The target is a DUF5666 domain-containing protein from Bacteria candidate phyla.

Target sequence: MTNTDKWEKVEMAPTWDFEESSEMIGTFIITEDKVGPNESKMHTFDVEGSIFGVWGNTVLDDRLKQVQPGDKAKIVYVGLEKSEKSGREYKNFEVYRSKKIGKSDES

Starting nanobody, numbered sequentially along the chain: QVQLQESGGGLVQPGGSLRLSCAASGSIISDYSMGWYRQAPGKQREPVAISASDGKTNYAEPVKGRFTISRDNAQNKVYLQMNSLKPEDTAVYYCWLLDKAIFRFSWGQGTQVTVSS

Here is the predicted structure of the unmutated complex.
Amino acid sequence: MTNTDKWEKVEMAPTWDFEESSEMIGTFIITEDKVGPNESKMHTFDVEGSIFGVWGNTVLDDRLKQVQPGDKAKIVYVGLEKSEKSGREYKNFEVYRSKKIGKSDES
Amino acid sequence: QVQLQESGGGLVQPGGSLRLSCAASGSIISDYSMGWYRQAPGKQREPVAISASDGKTNYAEPVKGRFTISRDNAQNKVYLQMNSLKPEDTAVYYCWLLDKAIFRFSWGQGTQVTVSS
């Protein structure tokens, strides 16, 4: 048998478990819509050399609009909250972006 | 399975230009997000340029205005046009592809770009 076959590197990327670790610090890569069988929004980060997905929701999607590819961001899960308008529960997050200048750019 | 092969790397003087190419096989790229990563010696890898599946492009701040990502769906390729190159652009550049239906990334083997006098 010859070993001249071309092989691709195949990786399955996990999603970040905010129940296990409520704080994620990573470099933002891309936001995709219609991800997976439920066609959900997914924000993808590089966390210390490993790729993680973060499932979107209305709050998180809105706060990540100001984060560009290559930005270092911190996402903190702060808990379940109830919408006053709809009565539905949603996961609430805080999002921080590392700034190019300043002493607190690493959060 | 998708296979990605980068080409077009090399040695170039500061201020010069290179065009990287990423040929995909095993799938048609039109429905995937694709992009470029780079890793310089002693540094964490970082995204460089992104061509999202919805047609939008985005760039990391250090390369905005200098680098342009584009696609050729007929030839199943993605390109990175790199202009006004600087020594800090020296890195191995990796092409990647995201299959969002199953949330799976594929990476190429990388191509070396060296910007030096």

The structures and binding outcomes that follow are all computed, not measured.

What does Leu98→Val in the nanobody's CDR3 do? Predicted binding is about unchanged. Leu98 packs against the target's Glu32, which the shorter valine only grazes, and the salt bridge from binder Lys100 to Glu32 disappears. Neither contact seems essential here, and the starting sequence remains the working design.

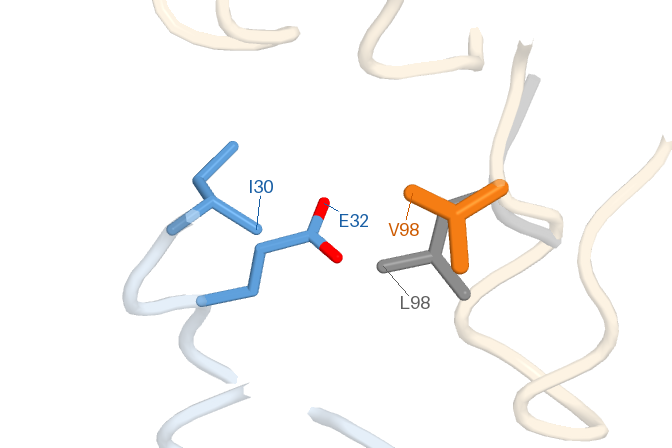
Leu98→Val beside target Ile30 and Glu32, with the old side chain gray, the new one orange and target residues blue. In every panel, a dashed line is a polar contact in that particular model; only those that persist from model to model count as bonds in the text.

How does Ser33→Leu/Tyr59→Phe, in CDR1 and CDR2, compare? It ranks lower, with no reliable binding pose. Ser33 hydrogen-bonds to target Glu32, while Tyr59 only brushes target Pro69. Leucine's side chain cannot make that bond and may crowd the site, though the two substitutions cannot be judged separately.

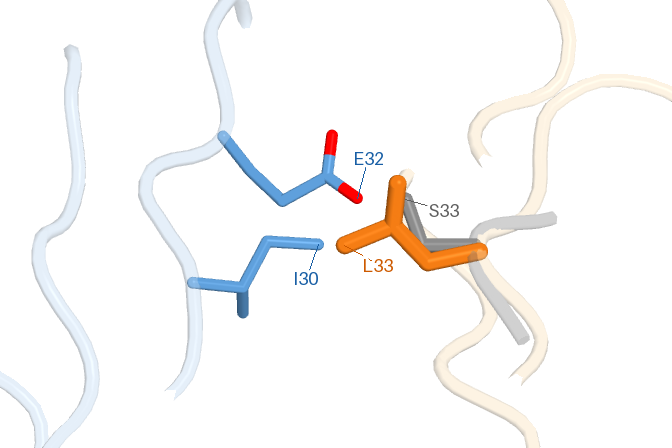
Ser33→Leu laid onto the earlier pose, near target Ile30 and Glu32.

What follows from Lys100→Ile in CDR3? A predicted loss, and an uncertain placement on the target. Lysine pairs its charge with target Glu32, hydrogen-bonds to the backbone at Asp33 and Gly36, and lies against Val35. Short, branched and uncharged, isoleucine probably cannot combine packing with such polar contacts.

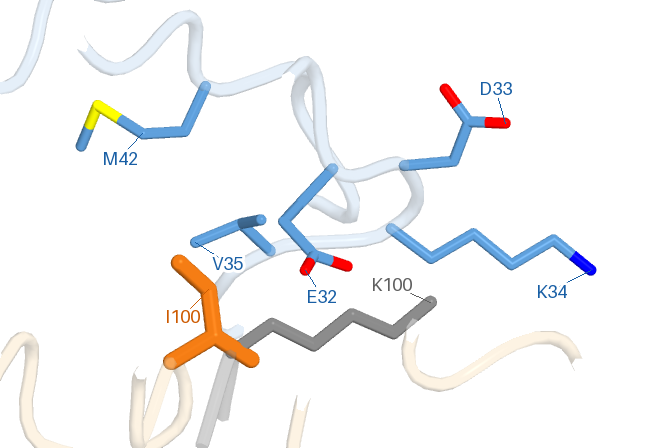
Lys100→Ile with target Glu32, Asp33, Lys34 and Val35.

How does the CDR3 pair Leu98→Asp/Ser106→Gln fare? It comes out far behind in the prediction, without a dependable pose. Aspartate puts a negative charge where leucine meets target Glu32, so repulsion is plausible. Ser106 has no steady target contact, but its replacement may contribute too.

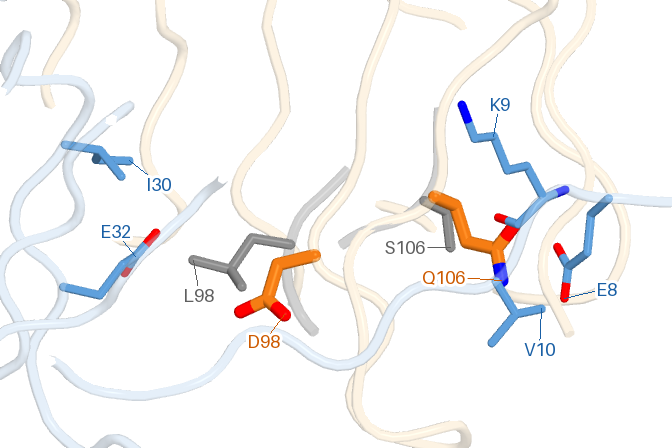
Leu98→Asp/Ser106→Gln laid onto the earlier pose, with target Glu8, Lys9, Val10, Ile30 and Glu32.

What about Ile50→Leu/Phe105→Pro, in CDR2 and CDR3? This design is a poorer predicted binder, and its docking is unresolved. Ile50 rests on target Ile30 and Pro69, and Phe105 on target Thr44 and Ile51. Leucine changes the shape of one contact and proline removes the aromatic ring from the other, so either could be responsible.

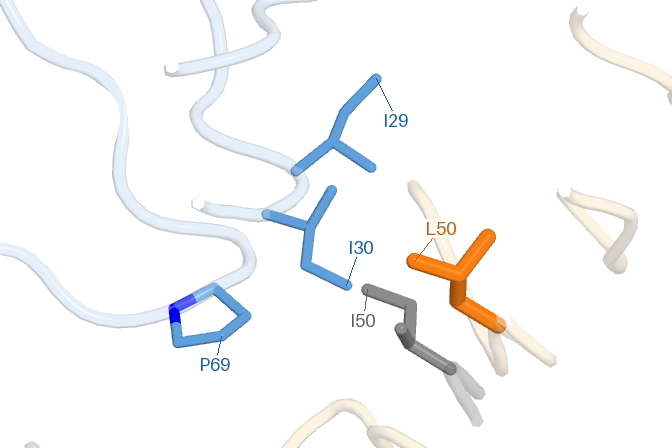
Ile50→Leu near target Ile29, Ile30 and Pro69.

Where does Phe105→Ile rank? Lower than the working design, with no trustworthy pose. Isoleucine is still hydrophobic, which suggests that the patch at target Thr44 and Ile51 also needs phenylalanine's reach or flat shape.

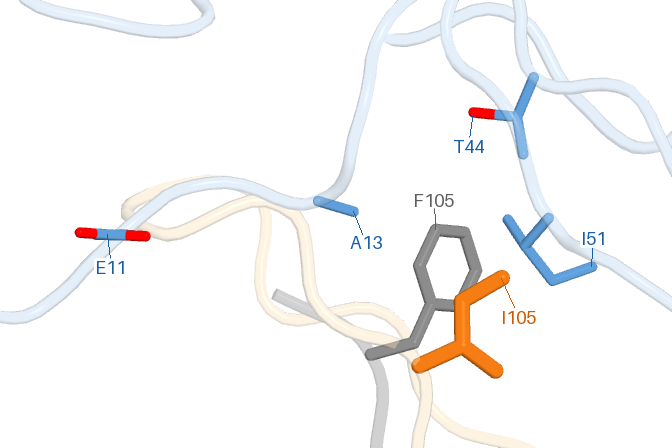
Phe105→Ile among target Glu11, Ala13, Thr44 and Ile51.

What happens with Ala52→Leu/Phe105→Tyr? The design is predicted to bind worse, and no clear pose emerges. In CDR2, Ala52 scarcely reaches target Ile30, and leucine adds bulk there. Tyrosine keeps the ring at 105 but brings a hydroxyl toward a largely nonpolar patch. Either change could be costly.

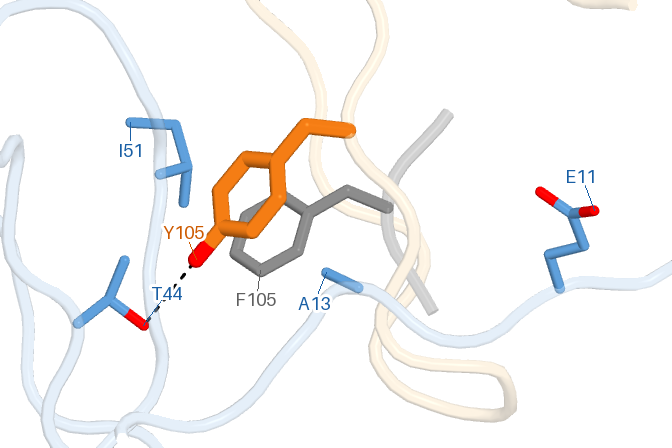
Phe105→Tyr among target Glu11, Ala13, Thr44 and Ile51.

What is the effect of Leu98→Pro? It comes out behind in the prediction, with its position on the target in doubt. Since valine is tolerated, reduced packing on target Glu32 is an unlikely explanation. Proline more probably distorts the CDR3 backbone.

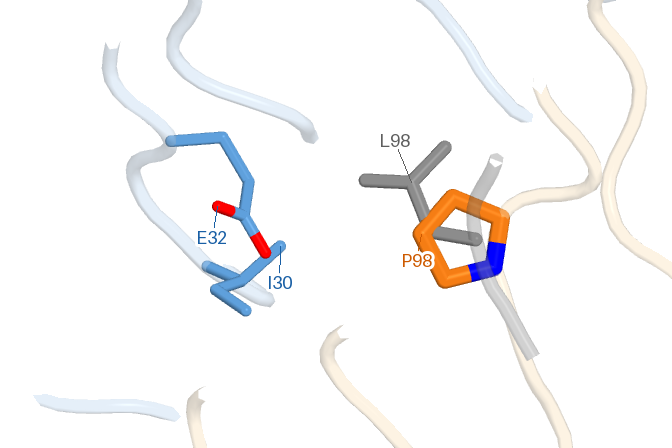
Leu98→Pro laid onto the earlier pose, near target Ile30 and Glu32.

How does Ser33→Gly/Phe103→Met perform? It brings a large predicted gain and becomes the working design. Gly33 bonds to target Glu32 through its backbone, replacing serine's side-chain bond. In CDR3, Phe103 spreads over target Ala13, Val35, Met42, Thr44, Phe52 and Gly53, whereas Met103 packs on just Ala13 and Met42 and adds a backbone-to-backbone hydrogen bond with Ala13.

Elsewhere, binder Arg45 gains a salt bridge to Glu11, Ser53 a backbone bond to Glu32, and Asn58 a hydrogen bond to Gln68. Binder Tyr37 loses its bond to Asp46, and Leu98 its packing on Glu32. Slimmer side chains may let the backbones settle closer, but neither substitution can take the credit alone.

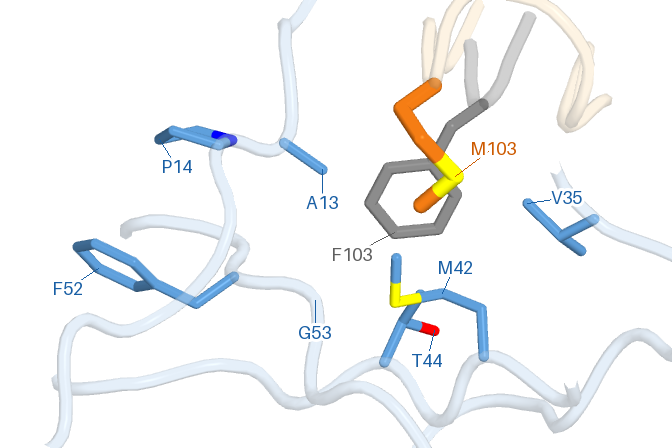
Phe103→Met with target Ala13, Val35, Met42, Thr44, Phe52 and Gly53.

What does Ser53→Thr/Ser106→Gln do to this working design? It ranks far lower and cannot be placed reliably. CDR2's Ser53 holds target Glu32 through both backbone and side chain, an arrangement that threonine's extra methyl might disturb. Ser106 merely skims target Glu8 and Lys9, yet Gln106 has now appeared in two large predicted losses and is also suspect.

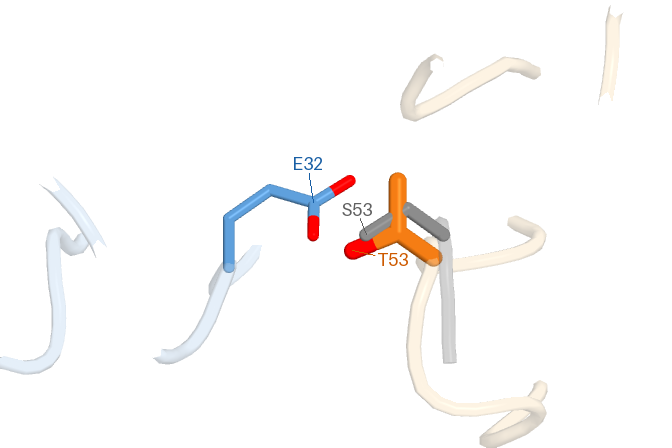
Ser53→Thr laid onto the earlier pose, beside target Glu32.

And Trp96→Ala/Arg104→Thr, both in CDR3? The result is a large predicted loss, with no convincing pose. Trp96 covers target Ile29 and Ile30, a hydrophobic surface that alanine would leave largely bare. Arg104 lies along target Val10 and Met12, which threonine may be too short to span. Their separate effects are unknown.

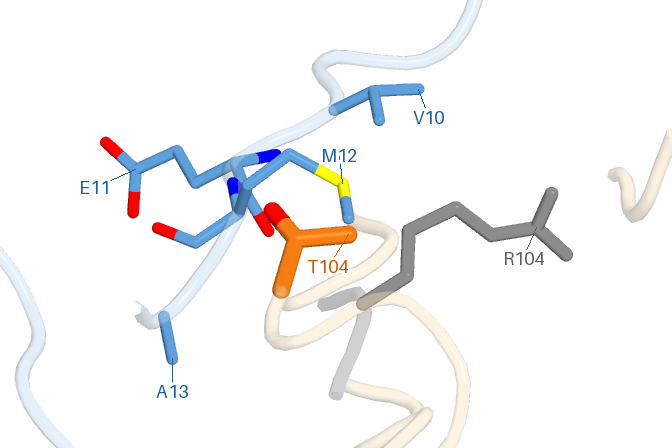
Arg104→Thr near target Val10, Glu11, Met12 and Ala13.

What comes of Ala52→Asn/Lys100→His? It is predicted to bind much worse. Asn52 makes more contact than alanine, packing on target Ile30 and hydrogen-bonding to Glu32 and the backbone of Thr31. His100, however, keeps only the packing on Val35, giving up lysine's contacts with Glu32 and Asp33. Binder Asp54 also ends up near the like-charged target Asp33, while binder Arg104 and Trp107 lose packing on Met12 and Glu11. The new bonds apparently cannot offset these costs.

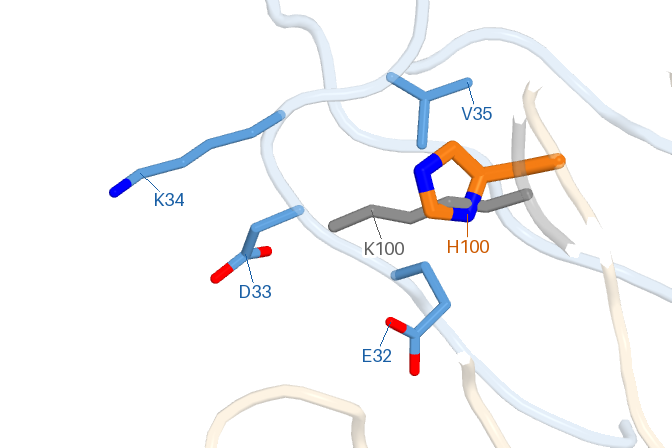
Lys100→His with target Glu32, Asp33, Lys34 and Val35.

How does Ile50→Asn compare? It ranks higher and is carried forward. Asparagine gives up isoleucine's packing on target Pro69, keeps that on Ile30, and hydrogen-bonds to the backbone of Ile29. Binder Asn58 loses its bond to Gln68. The likely lesson is that a hydrophobic stretch of strand can still offer a backbone partner to a small polar side chain.

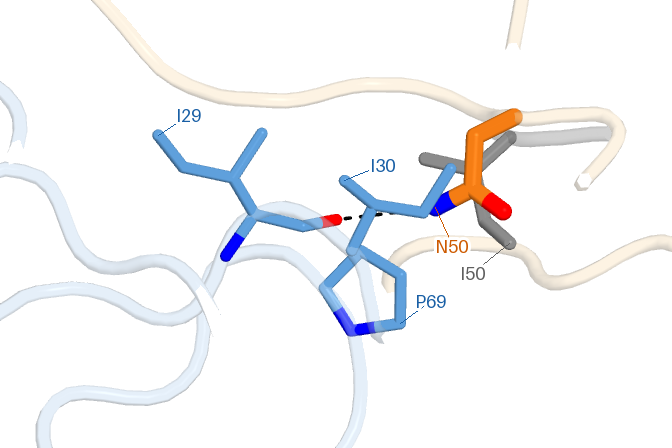
Ile50→Asn near target Ile29, Ile30 and Pro69.

What does Tyr32→Lys/Arg104→Gln bring? This is a better predicted binder, and it becomes the working design. The contacts do not explain why. CDR1's Lys32, like the tyrosine, is only marginally in touch with target Glu32, and Gln104 packs on Val10 and Met12 as arginine does. That packing evidently needs no positive charge.

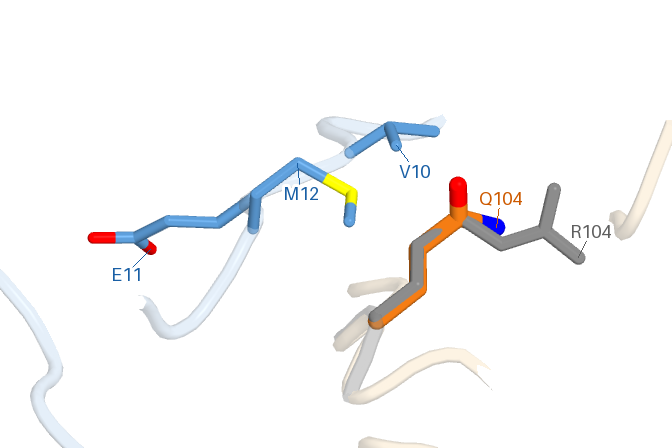
Arg104→Gln along target Val10, Glu11 and Met12.

Where does Gly33→Arg/Asn50→Leu land? Far behind in the prediction, with no settled pose. Arginine could in principle pair with target Glu32, but it may not fit where glycine's backbone approaches that residue. Leucine, meanwhile, cannot make asparagine's bond to the Ile29 backbone. Either or both may matter.

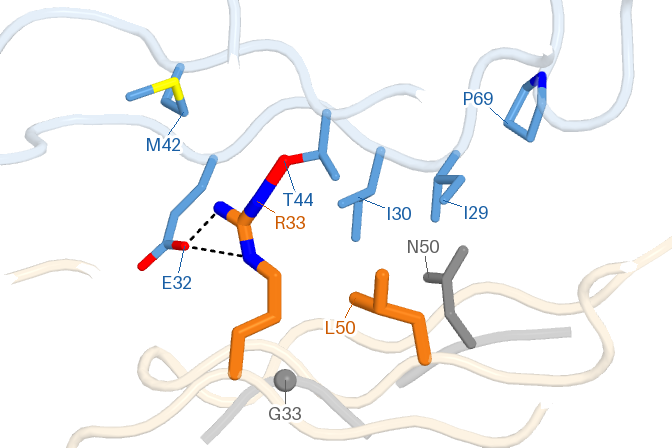
Gly33→Arg/Asn50→Leu with target Ile29, Ile30, Glu32 and Pro69.

What is the outcome of Phe105→His? It ranks far lower. Histidine preserves the backbone-to-backbone bond with target Glu11 but loses phenylalanine's packing on Ala13, Ile29, Thr44 and Ile51. Binder Trp107 trades its hydrogen bond to Glu11 for packing, and binder Pro47 gains contact with Ile29. A smaller, polar ring seems unable to fill this site.

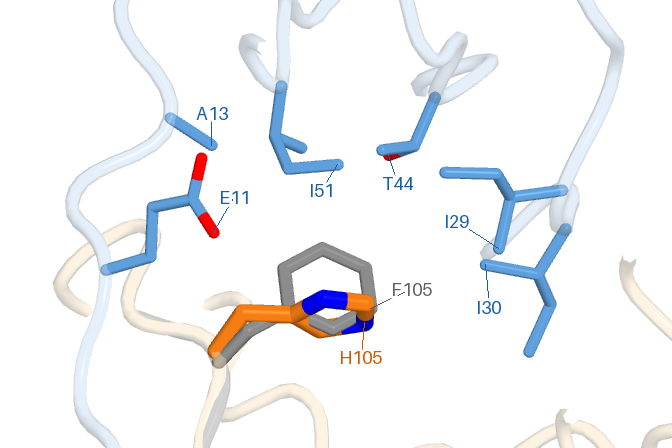
Phe105→His among target Glu11, Ala13, Ile29, Thr44 and Ile51.

The best design overall carries Tyr32→Lys/Ser33→Gly/Ile50→Asn/Phe103→Met/Arg104→Gln. It is predicted to bind far better than the starting nanobody, with a confidently modelled interface.

Final sequence: QVQLQESGGGLVQPGGSLRLSCAASGSIISDKGMGWYRQAPGKQREPVANSASDGKTNYAEPVKGRFTISRDNAQNKVYLQMNSLKPEDTAVYYCWLLDKAIMQFSWGQGTQVTVSS

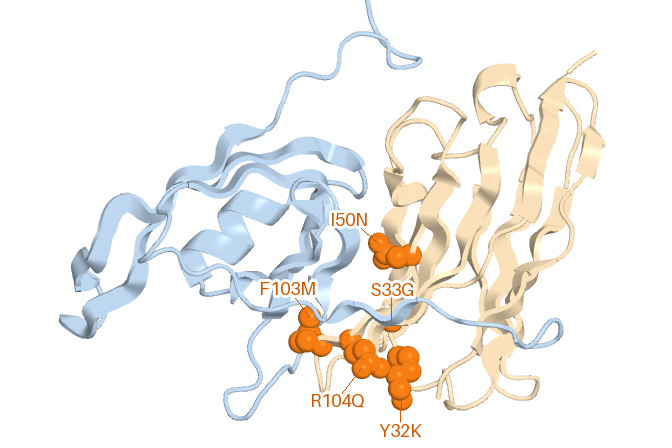
The final complex, with the target pale blue, the binder pale orange and side chains that differ from the start as orange spheres.

Against this target, the predictions favor a binder that surrounds Glu32 with hydrogen bonds and a positive charge, here from Gly33, Ser53 and Lys100. They favor a compact amide at binder position 50 to reach the backbone of target Ile29, and large hydrophobic rings in Trp96 and Phe105 to cover the surface formed by Ala13, Ile29, Ile30, Thr44 and Ile51. Binder Met103 and Phe105 pair their backbones with target Ala13 and Glu11, while Gln104 supplies a long side chain over Val10 and Met12. The framework contributes too, with Arg45 bridging to target Glu11 and Asp46, and Tyr37 and Pro47 packing on Ile29 and Pro69 respectively.

The predictions argue against isoleucine or histidine at binder position 105, isoleucine at 100 and proline at 98. On the weaker evidence of paired substitutions, they also disfavor bulk at 33 or 52, leucine at 50, threonine at 53 or 104, alanine at 96, aspartate at 98, histidine at 100, proline or tyrosine at 105, and glutamine at 106.